A phenylalanine on one strand of the target, an 8-oxo-dGTP diphosphatase from Alicyclobacillus, offers a greasy ring in a site otherwise rich in charged side chains. A 92-residue minibinder lays its second helix across this ring, while its first helix meets a nearby arginine.

Target sequence: MFSRAIEWEWFPFSAAREPAAILAVIPFSGGWIWVKHPQRGWELPGGKRESNEPPEQALRREVFEEAGALITNPQLIMQYLVPVEKDSFHVKWVYLCELEDIQKRPASSEIVDVRCFRPTPSPDMVKDRPDMSFVVKDGVYTELYRKLAKNFFEKN

Starting binder: MKIDIKRLNKLINSQLTMISGINTGGDQDLVISIFQLQRAYDKAIEEKELQKALVDILEFVDKHPEKMPEEALKLLEENKDFIEEVKEAYNQ

Modelled complex:
Amino acid sequence: MFSRAIEWEWFPFSAAREPAAILAVIPFSGGWIWVKHPQRGWELPGGKRESNEPPEQALRREVFEEAGALITNPQLIMQYLVPVEKDSFHVKWVYLCELEDIQKRPASSEIVDVRCFRPTPSPDMVKDRPDMSFVVKDGVYTELYRKLAKNFFEKN
Amino acid sequence: MKIDIKRLNKLINSQLTMISGINTGGDQDLVISIFQLQRAYDKAIEEKELQKALVDILEFVDKHPEKMPEEALKLLEENKDFIEEVKEAYNQ
């Protein structure tokens, strides 16, 4: 099942909407940091924002809990909508981050594995792999890949 | 005497790409080891010391031979003489 992201907008936004969740792009060593959810498979780090939690605080909490990642210089780069039931949407914010360090993720983490895939898999490879989460099988991952990843390895 | 840096970089990148796909089985020490190998490569590129990155990869392989994809081990064997040349230059 593919994610049903319906609209995305690169920063700056015409109208910023309060995010329900965040997603992190963390380049490192010619690839991006990925995390493996036990049921969904491989996906980018991220998760739901808690009530009244500032988005950057949610970002730092989720990337550490899921990947053991300590990040710096988070940059808000994209806003997108995912339909939920009946005419409502979850708003998601995407951050581009720099990796400062990687540590063991907490024992309480639901994530079962962490990798820097190098290069980050192309949208076609993602769509073909059953071990990839449905949340990365969408137009948003394709856009992120096209803008942020493709040129690094194709030039070399 | 002169090390083919382009060939060395290609070999290292091939190994790191295959190592990045290893199934760790949830072993966080192995996860961290793989990340440190990737970080060491970034540092080796920045400092123009790619020989260090190759040596680090060989040490990882020696520690985890059963984790290595067969293709990765085959590629190392195919480049055996080149690898010895690089190791000799590094140990000087």

All structures and binding effects here are computed, with nothing measured at the bench. Each candidate makes one swap in the template, meaning the best binder so far.

## Candidate 1: T24S

Binder Thr24, in a loop, hydrogen-bonds to target Asp113. The affinity prediction for T24S shows no real departure from the template. Serine keeps the bond, suggesting that threonine's methyl group adds little. The template stays as it is.

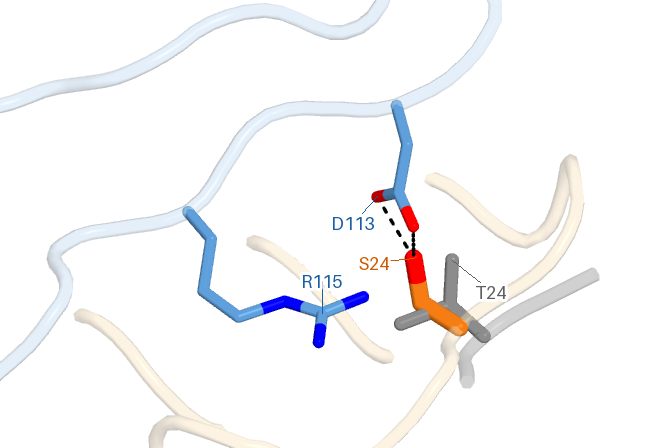
T24S beside target Asp113 and Arg115, with the old side chain gray, the new one orange and target residues blue. In every panel, a dashed line is a polar contact in that particular model; the text goes by what most predictions agree on, which may be fewer bonds.

## Candidate 2: Q28K

Binder Gln28, on helix 2, rests against target Lys104 and Arg105 and makes two hydrogen bonds to the arginine, one to its backbone. With Q28K included, the binder is expected to track the template closely. Lysine preserves the packing and the backbone bond, so the other bond looks dispensable. Glutamine stays.

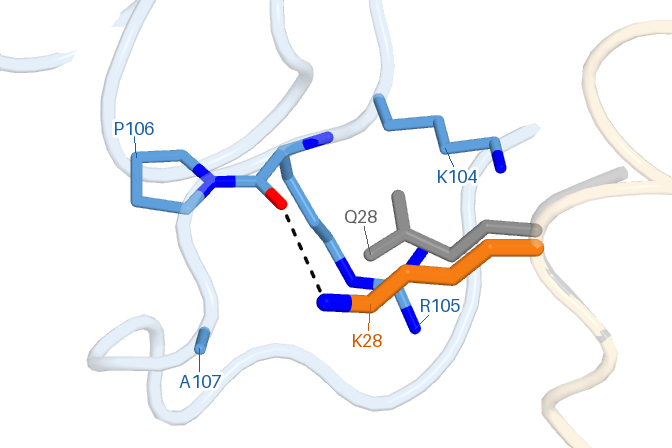
Q28K with target Lys104, Arg105, Pro106 and Ala107.

## Candidate 3: Q28I

The same glutamine, bonded to target Arg105, now becomes isoleucine. If Q28I is tested, it is predicted to come out far behind the template. Isoleucine touches only Lys104. Short, branched and nonpolar, it probably cannot replace a side chain that reaches the Arg105 backbone, as glutamine and lysine both can.

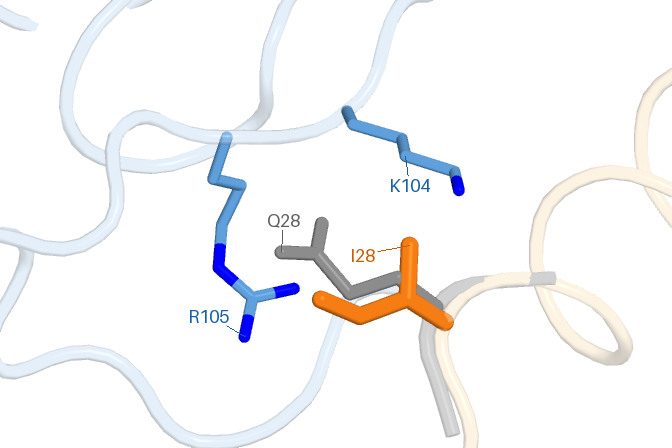
Q28I with target Lys104 and Arg105.

## Candidate 4: F35D

Binder Phe35, on helix 2, nestles among target Phe28, Ile33, Ile102, Val114, Arg115 and Cys116. The binder with F35D underperforms the template by a wide predicted margin. No reliable bound structure emerges, so its contacts are unknown. A small, charged side chain is presumably a poor fit for this largely hydrophobic pocket.

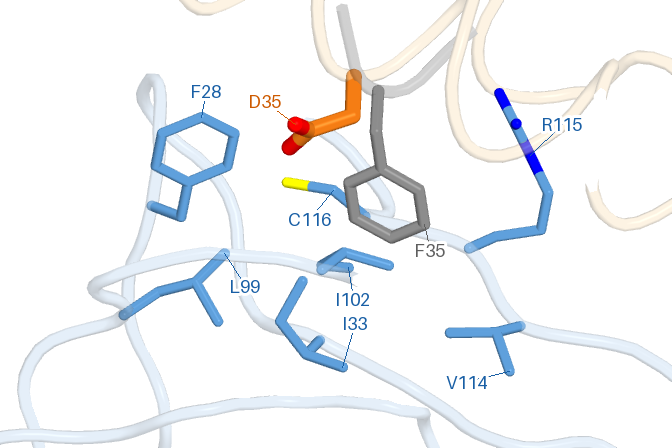
F35D with target Phe28, Ile33, Leu99, Ile102, Val114, Arg115 and Cys116.

## Candidate 5: T17N

Binder Thr17, on helix 1, hydrogen-bonds to the backbone of target Arg118. The computed verdict on T17N is an improvement. Asparagine both bonds to the arginine and packs against it, and binder Ser20 gains contacts there too. A snugger fit around Arg118 may explain the gain. T17N joins the template.

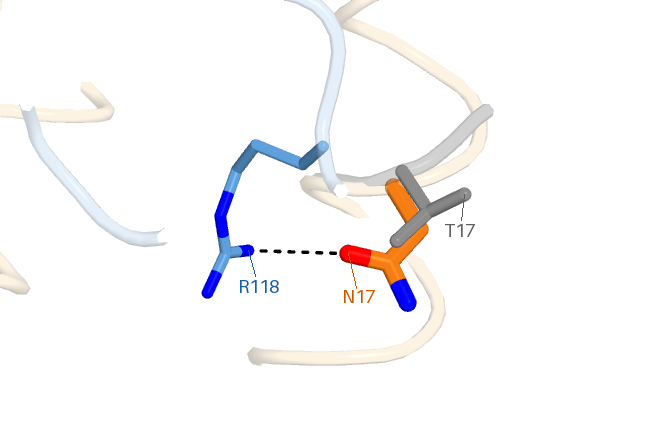
T17N with target Arg118.

## Candidate 6: Q38M

Binder Gln38, on helix 2, touches target Phe28 and Arg118 and forms hydrogen bonds with Ser29 and the Cys116 backbone. Between the template and the Q38M variant, the better predicted binder is the variant. Methionine gives up those bonds but packs against all four residues. A flexible, nonpolar chain seems to suit this edge of the pocket better than an amide. Q38M is carried forward.

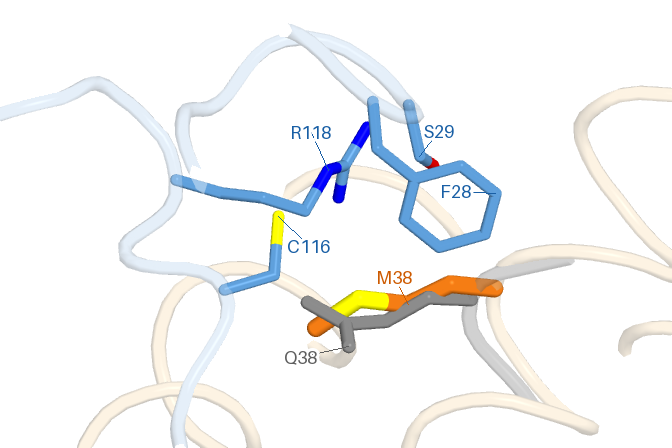
Q38M with target Phe28, Ser29, Cys116 and Arg118.

## Candidate 7: L50Y

Binder Leu50, on helix 3, only grazes target Lys155. Predicted affinity with L50Y is essentially unchanged. Tyrosine finds no lasting contact, consistent with a position outside the main interface, and leucine remains.

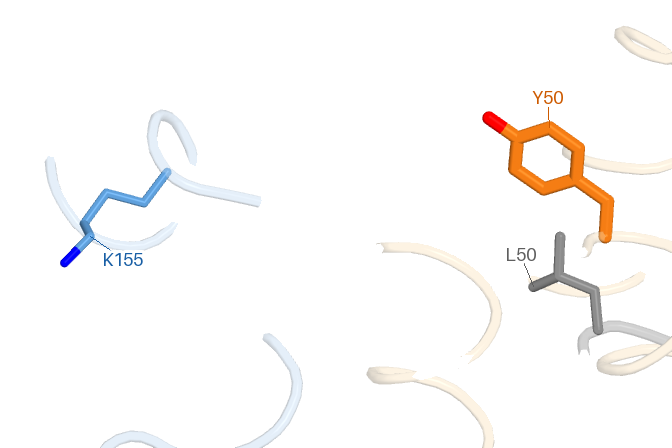
L50Y with target Lys155.

## Candidate 8: N17E

Binder Asn17 bonds to and leans on target Arg118. With N17E in place, the binder is expected to underperform the template. Glutamate looks like a natural partner for arginine, yet it hardly reaches it in the model. The shorter, neutral amide apparently has better geometry, and opposite charge alone does not ensure a salt bridge.

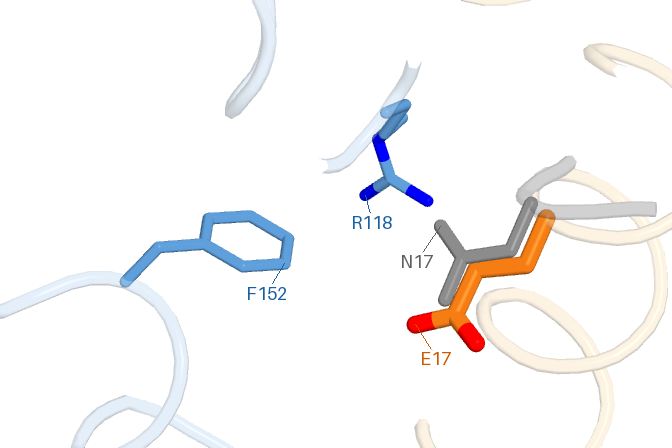
N17E with target Arg118 and Phe152.

## Candidate 9: I32V

Binder Ile32, on helix 2, lies against target Gln103 and Lys104. By the prediction, I32V should come out behind the template. Valine touches the same two residues, so the local contacts don't explain the drop. Having one carbon fewer may loosen the fit, and helix 1 also loses some contact with target Arg118.

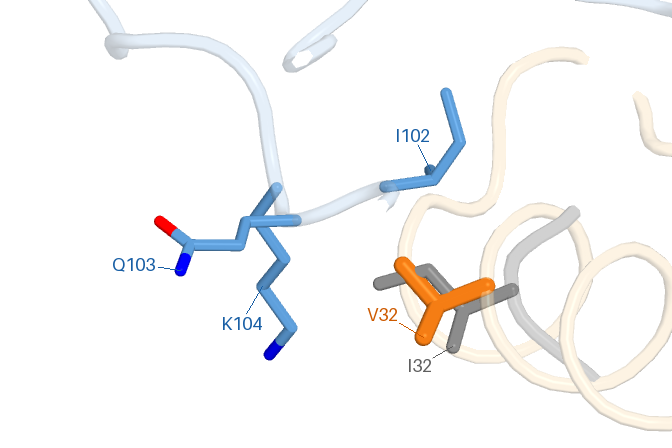
I32V with target Ile102, Gln103 and Lys104.

## Candidate 10: M38I

Binder Met38 spans target Phe28, Ser29, Cys116 and Arg118. The binder with M38I falls short of the template in the calculation. Isoleucine retains Phe28 and Arg118 but loses the other two. Being hydrophobic seems insufficient here, and methionine's unbranched reach probably matters as well.

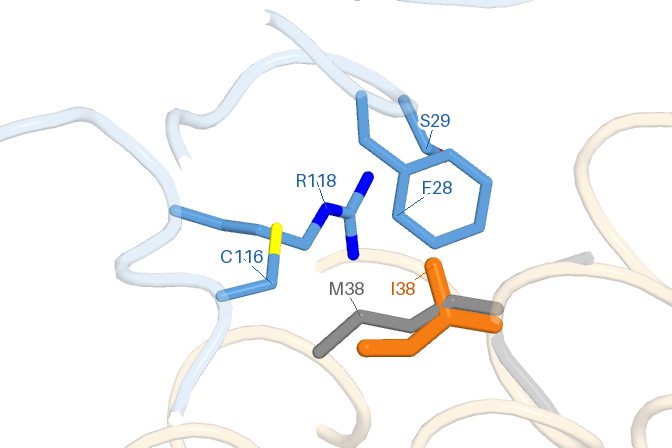
M38I with target Phe28, Ser29, Cys116 and Arg118.

## Candidate 11: R39F

Binder Arg39, on helix 2, packs on target Phe28 and forms a salt bridge with Asp101. In sum, R39F is a predicted improvement. The salt bridge goes, but the ring covers Phe28, Leu99, Glu100 and Asp101. This broader packing likely outweighs an ion pair that has to compete with water. R39F enters the template.

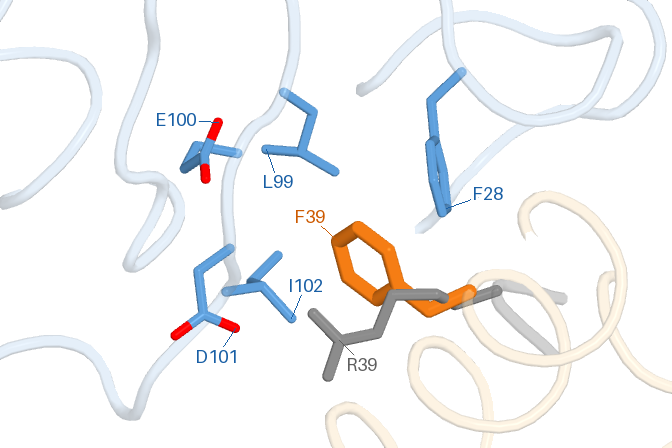
R39F with target Phe28, Leu99, Glu100, Asp101 and Ile102.

## Candidate 12: F35D

This swap returns on the updated template, where binder Phe35 also touches target Leu99 at its pocket. Of the template and the F35D variant, the template is by far the better predicted binder. Aspartate contacts only target Phe28 and Ile102. The swaps gained in the meantime apparently cannot make up for leaving the pocket mostly empty.

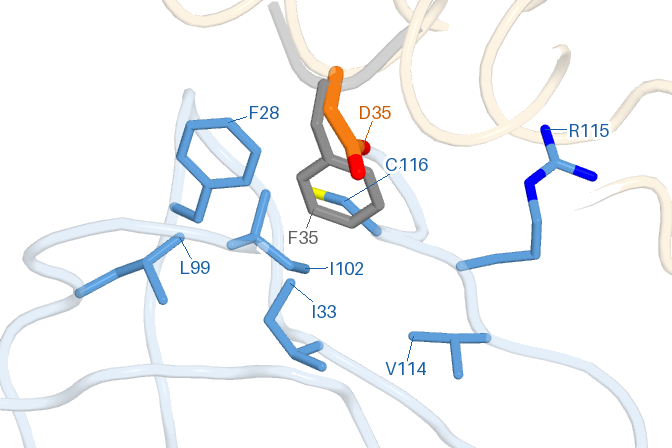
F35D on the updated template, with target Phe28, Ile33, Leu99, Ile102, Val114, Arg115 and Cys116.

## Candidate 13: F39V

Binder Phe39 covers target Phe28 and the stretch from Leu99 to Asp101. Predicted affinity with F39V declines from the template. Valine holds on to Phe28 alone and is probably too short to reach the neighboring strand.

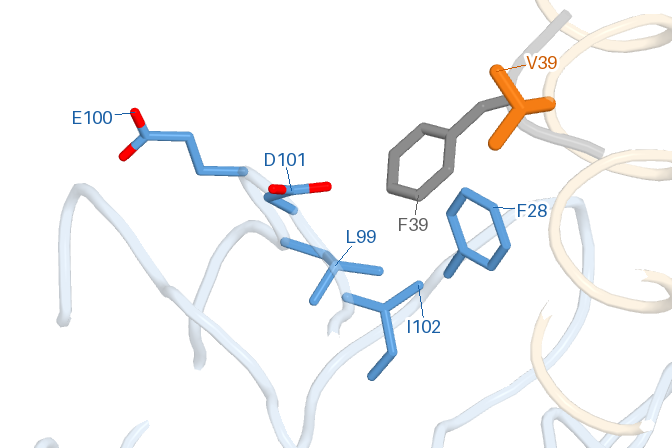
F39V with target Phe28, Leu99, Glu100, Asp101 and Ile102.

## Candidate 14: F35Q

Binder Phe35, filling the pocket lined by target Phe28, Ile33 and Val114, now gives way to glutamine. As long as F35Q is included, the binder is expected to trail the template badly. Glutamine touches only target Ile102. Since a neutral polar residue also fares poorly, aspartate's charge is unlikely to be the whole story. The shared problem appears to be the loss of a large hydrophobic ring.

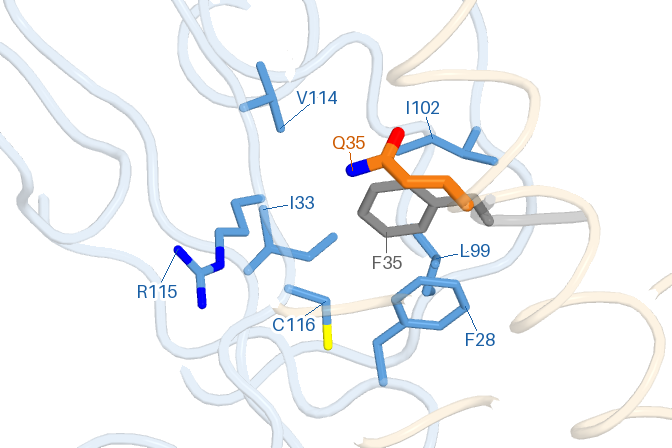
F35Q with target Phe28, Ile33, Leu99, Ile102, Val114, Arg115 and Cys116.

## Candidate 15: F39L

Leucine replaces the binder's Phe39 ring, which lies over target Phe28, Leu99, Glu100 and Asp101. If tested, F39L is predicted to finish behind the template. Leucine keeps the two hydrophobic partners but misses Glu100 and Asp101, which suggests that the breadth of the flat ring counts.

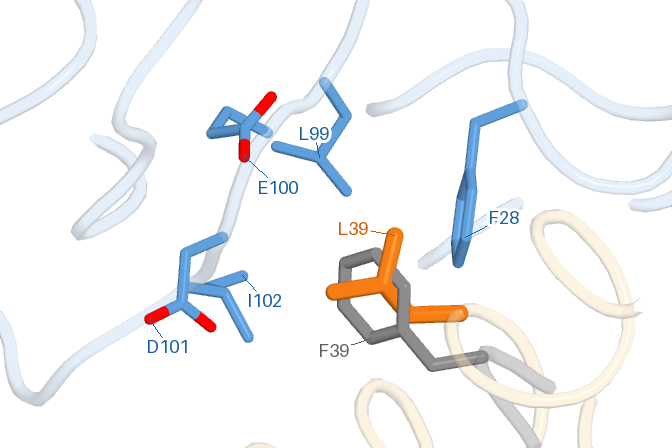
F39L with target Phe28, Leu99, Glu100, Asp101 and Ile102.

## Candidate 16: F39Y

This swap adds a hydroxyl to binder Phe39, where it packs on target Phe28 and Leu99 through Asp101. The modelled binder with F39Y underperforms the template. Tyrosine hydrogen-bonds to the target's Ile102 backbone but keeps only Phe28 as a packing partner. Satisfying the hydroxyl may pull the ring out of position, at a cost the new bond does not repay.

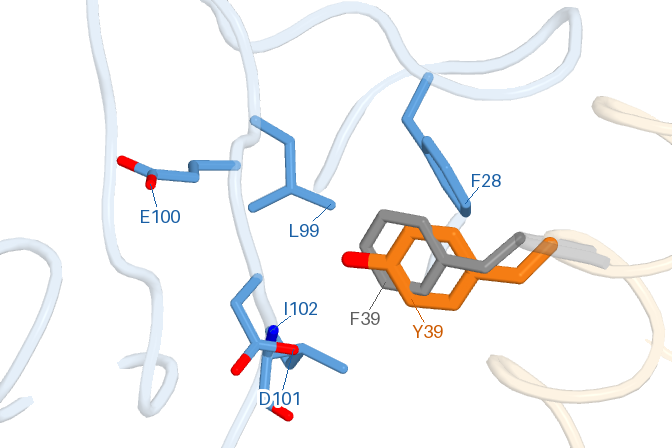
F39Y with target Phe28, Leu99, Glu100, Asp101 and Ile102.

## Candidate 17: F39G

Here binder Phe39 loses the whole side chain that covers target Phe28 and the adjacent strand. The predicted result of F39G is a setback. Glycine scarcely brushes Phe28, and it may also make the helix less stable. Phenylalanine stays.

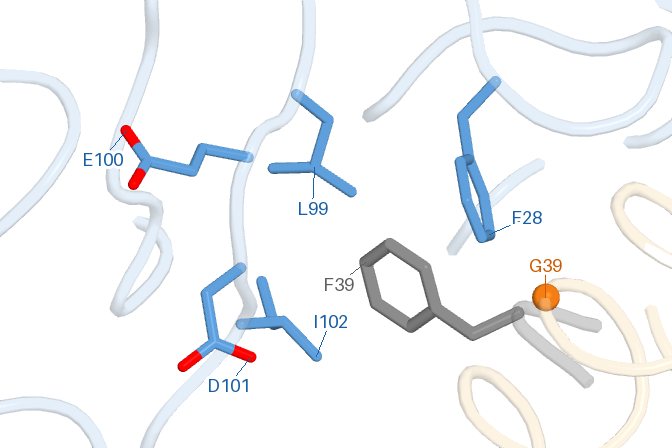
F39G with target Phe28, Leu99, Glu100, Asp101 and Ile102.

## The design and the site

The best design overall carries T17N/Q38M/R39F. It is predicted to bind far better than the starting binder, and its interface is modelled with confidence.

Final binder: MKIDIKRLNKLINSQLNMISGINTGGDQDLVISIFQLMFAYDKAIEEKELQKALVDILEFVDKHPEKMPEEALKLLEENKDFIEEVKEAYNQ

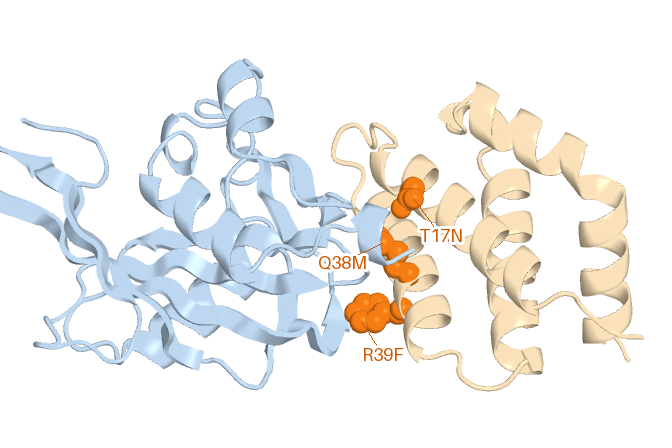
The whole final complex, with the target pale blue, the binder pale orange and the swapped side chains shown as orange spheres.

The predictions favor a hydrophobic core on the binder's second helix, gathered around target Phe28. Binder Phe35 anchors it in the pocket, and small charged or polar replacements are very costly. Position 38 prefers long, flexible methionine to glutamine or isoleucine. Position 39 prefers phenylalanine, whose ring spreads over target Leu99 to Asp101, to smaller residues, tyrosine or a salt-bridging arginine. At position 32, isoleucine does better than valine.

Around that core, the predictions favor polar side chains with the right reach: asparagine at binder position 17 for target Arg118, and glutamine or lysine at 28 for the target's Arg105 backbone. Binder position 24 accepts either threonine or serine, and position 50 seems to matter little. Avoid shrinking the core residues, putting isoleucine at 28, or counting on glutamate at 17 to pair with the arginine.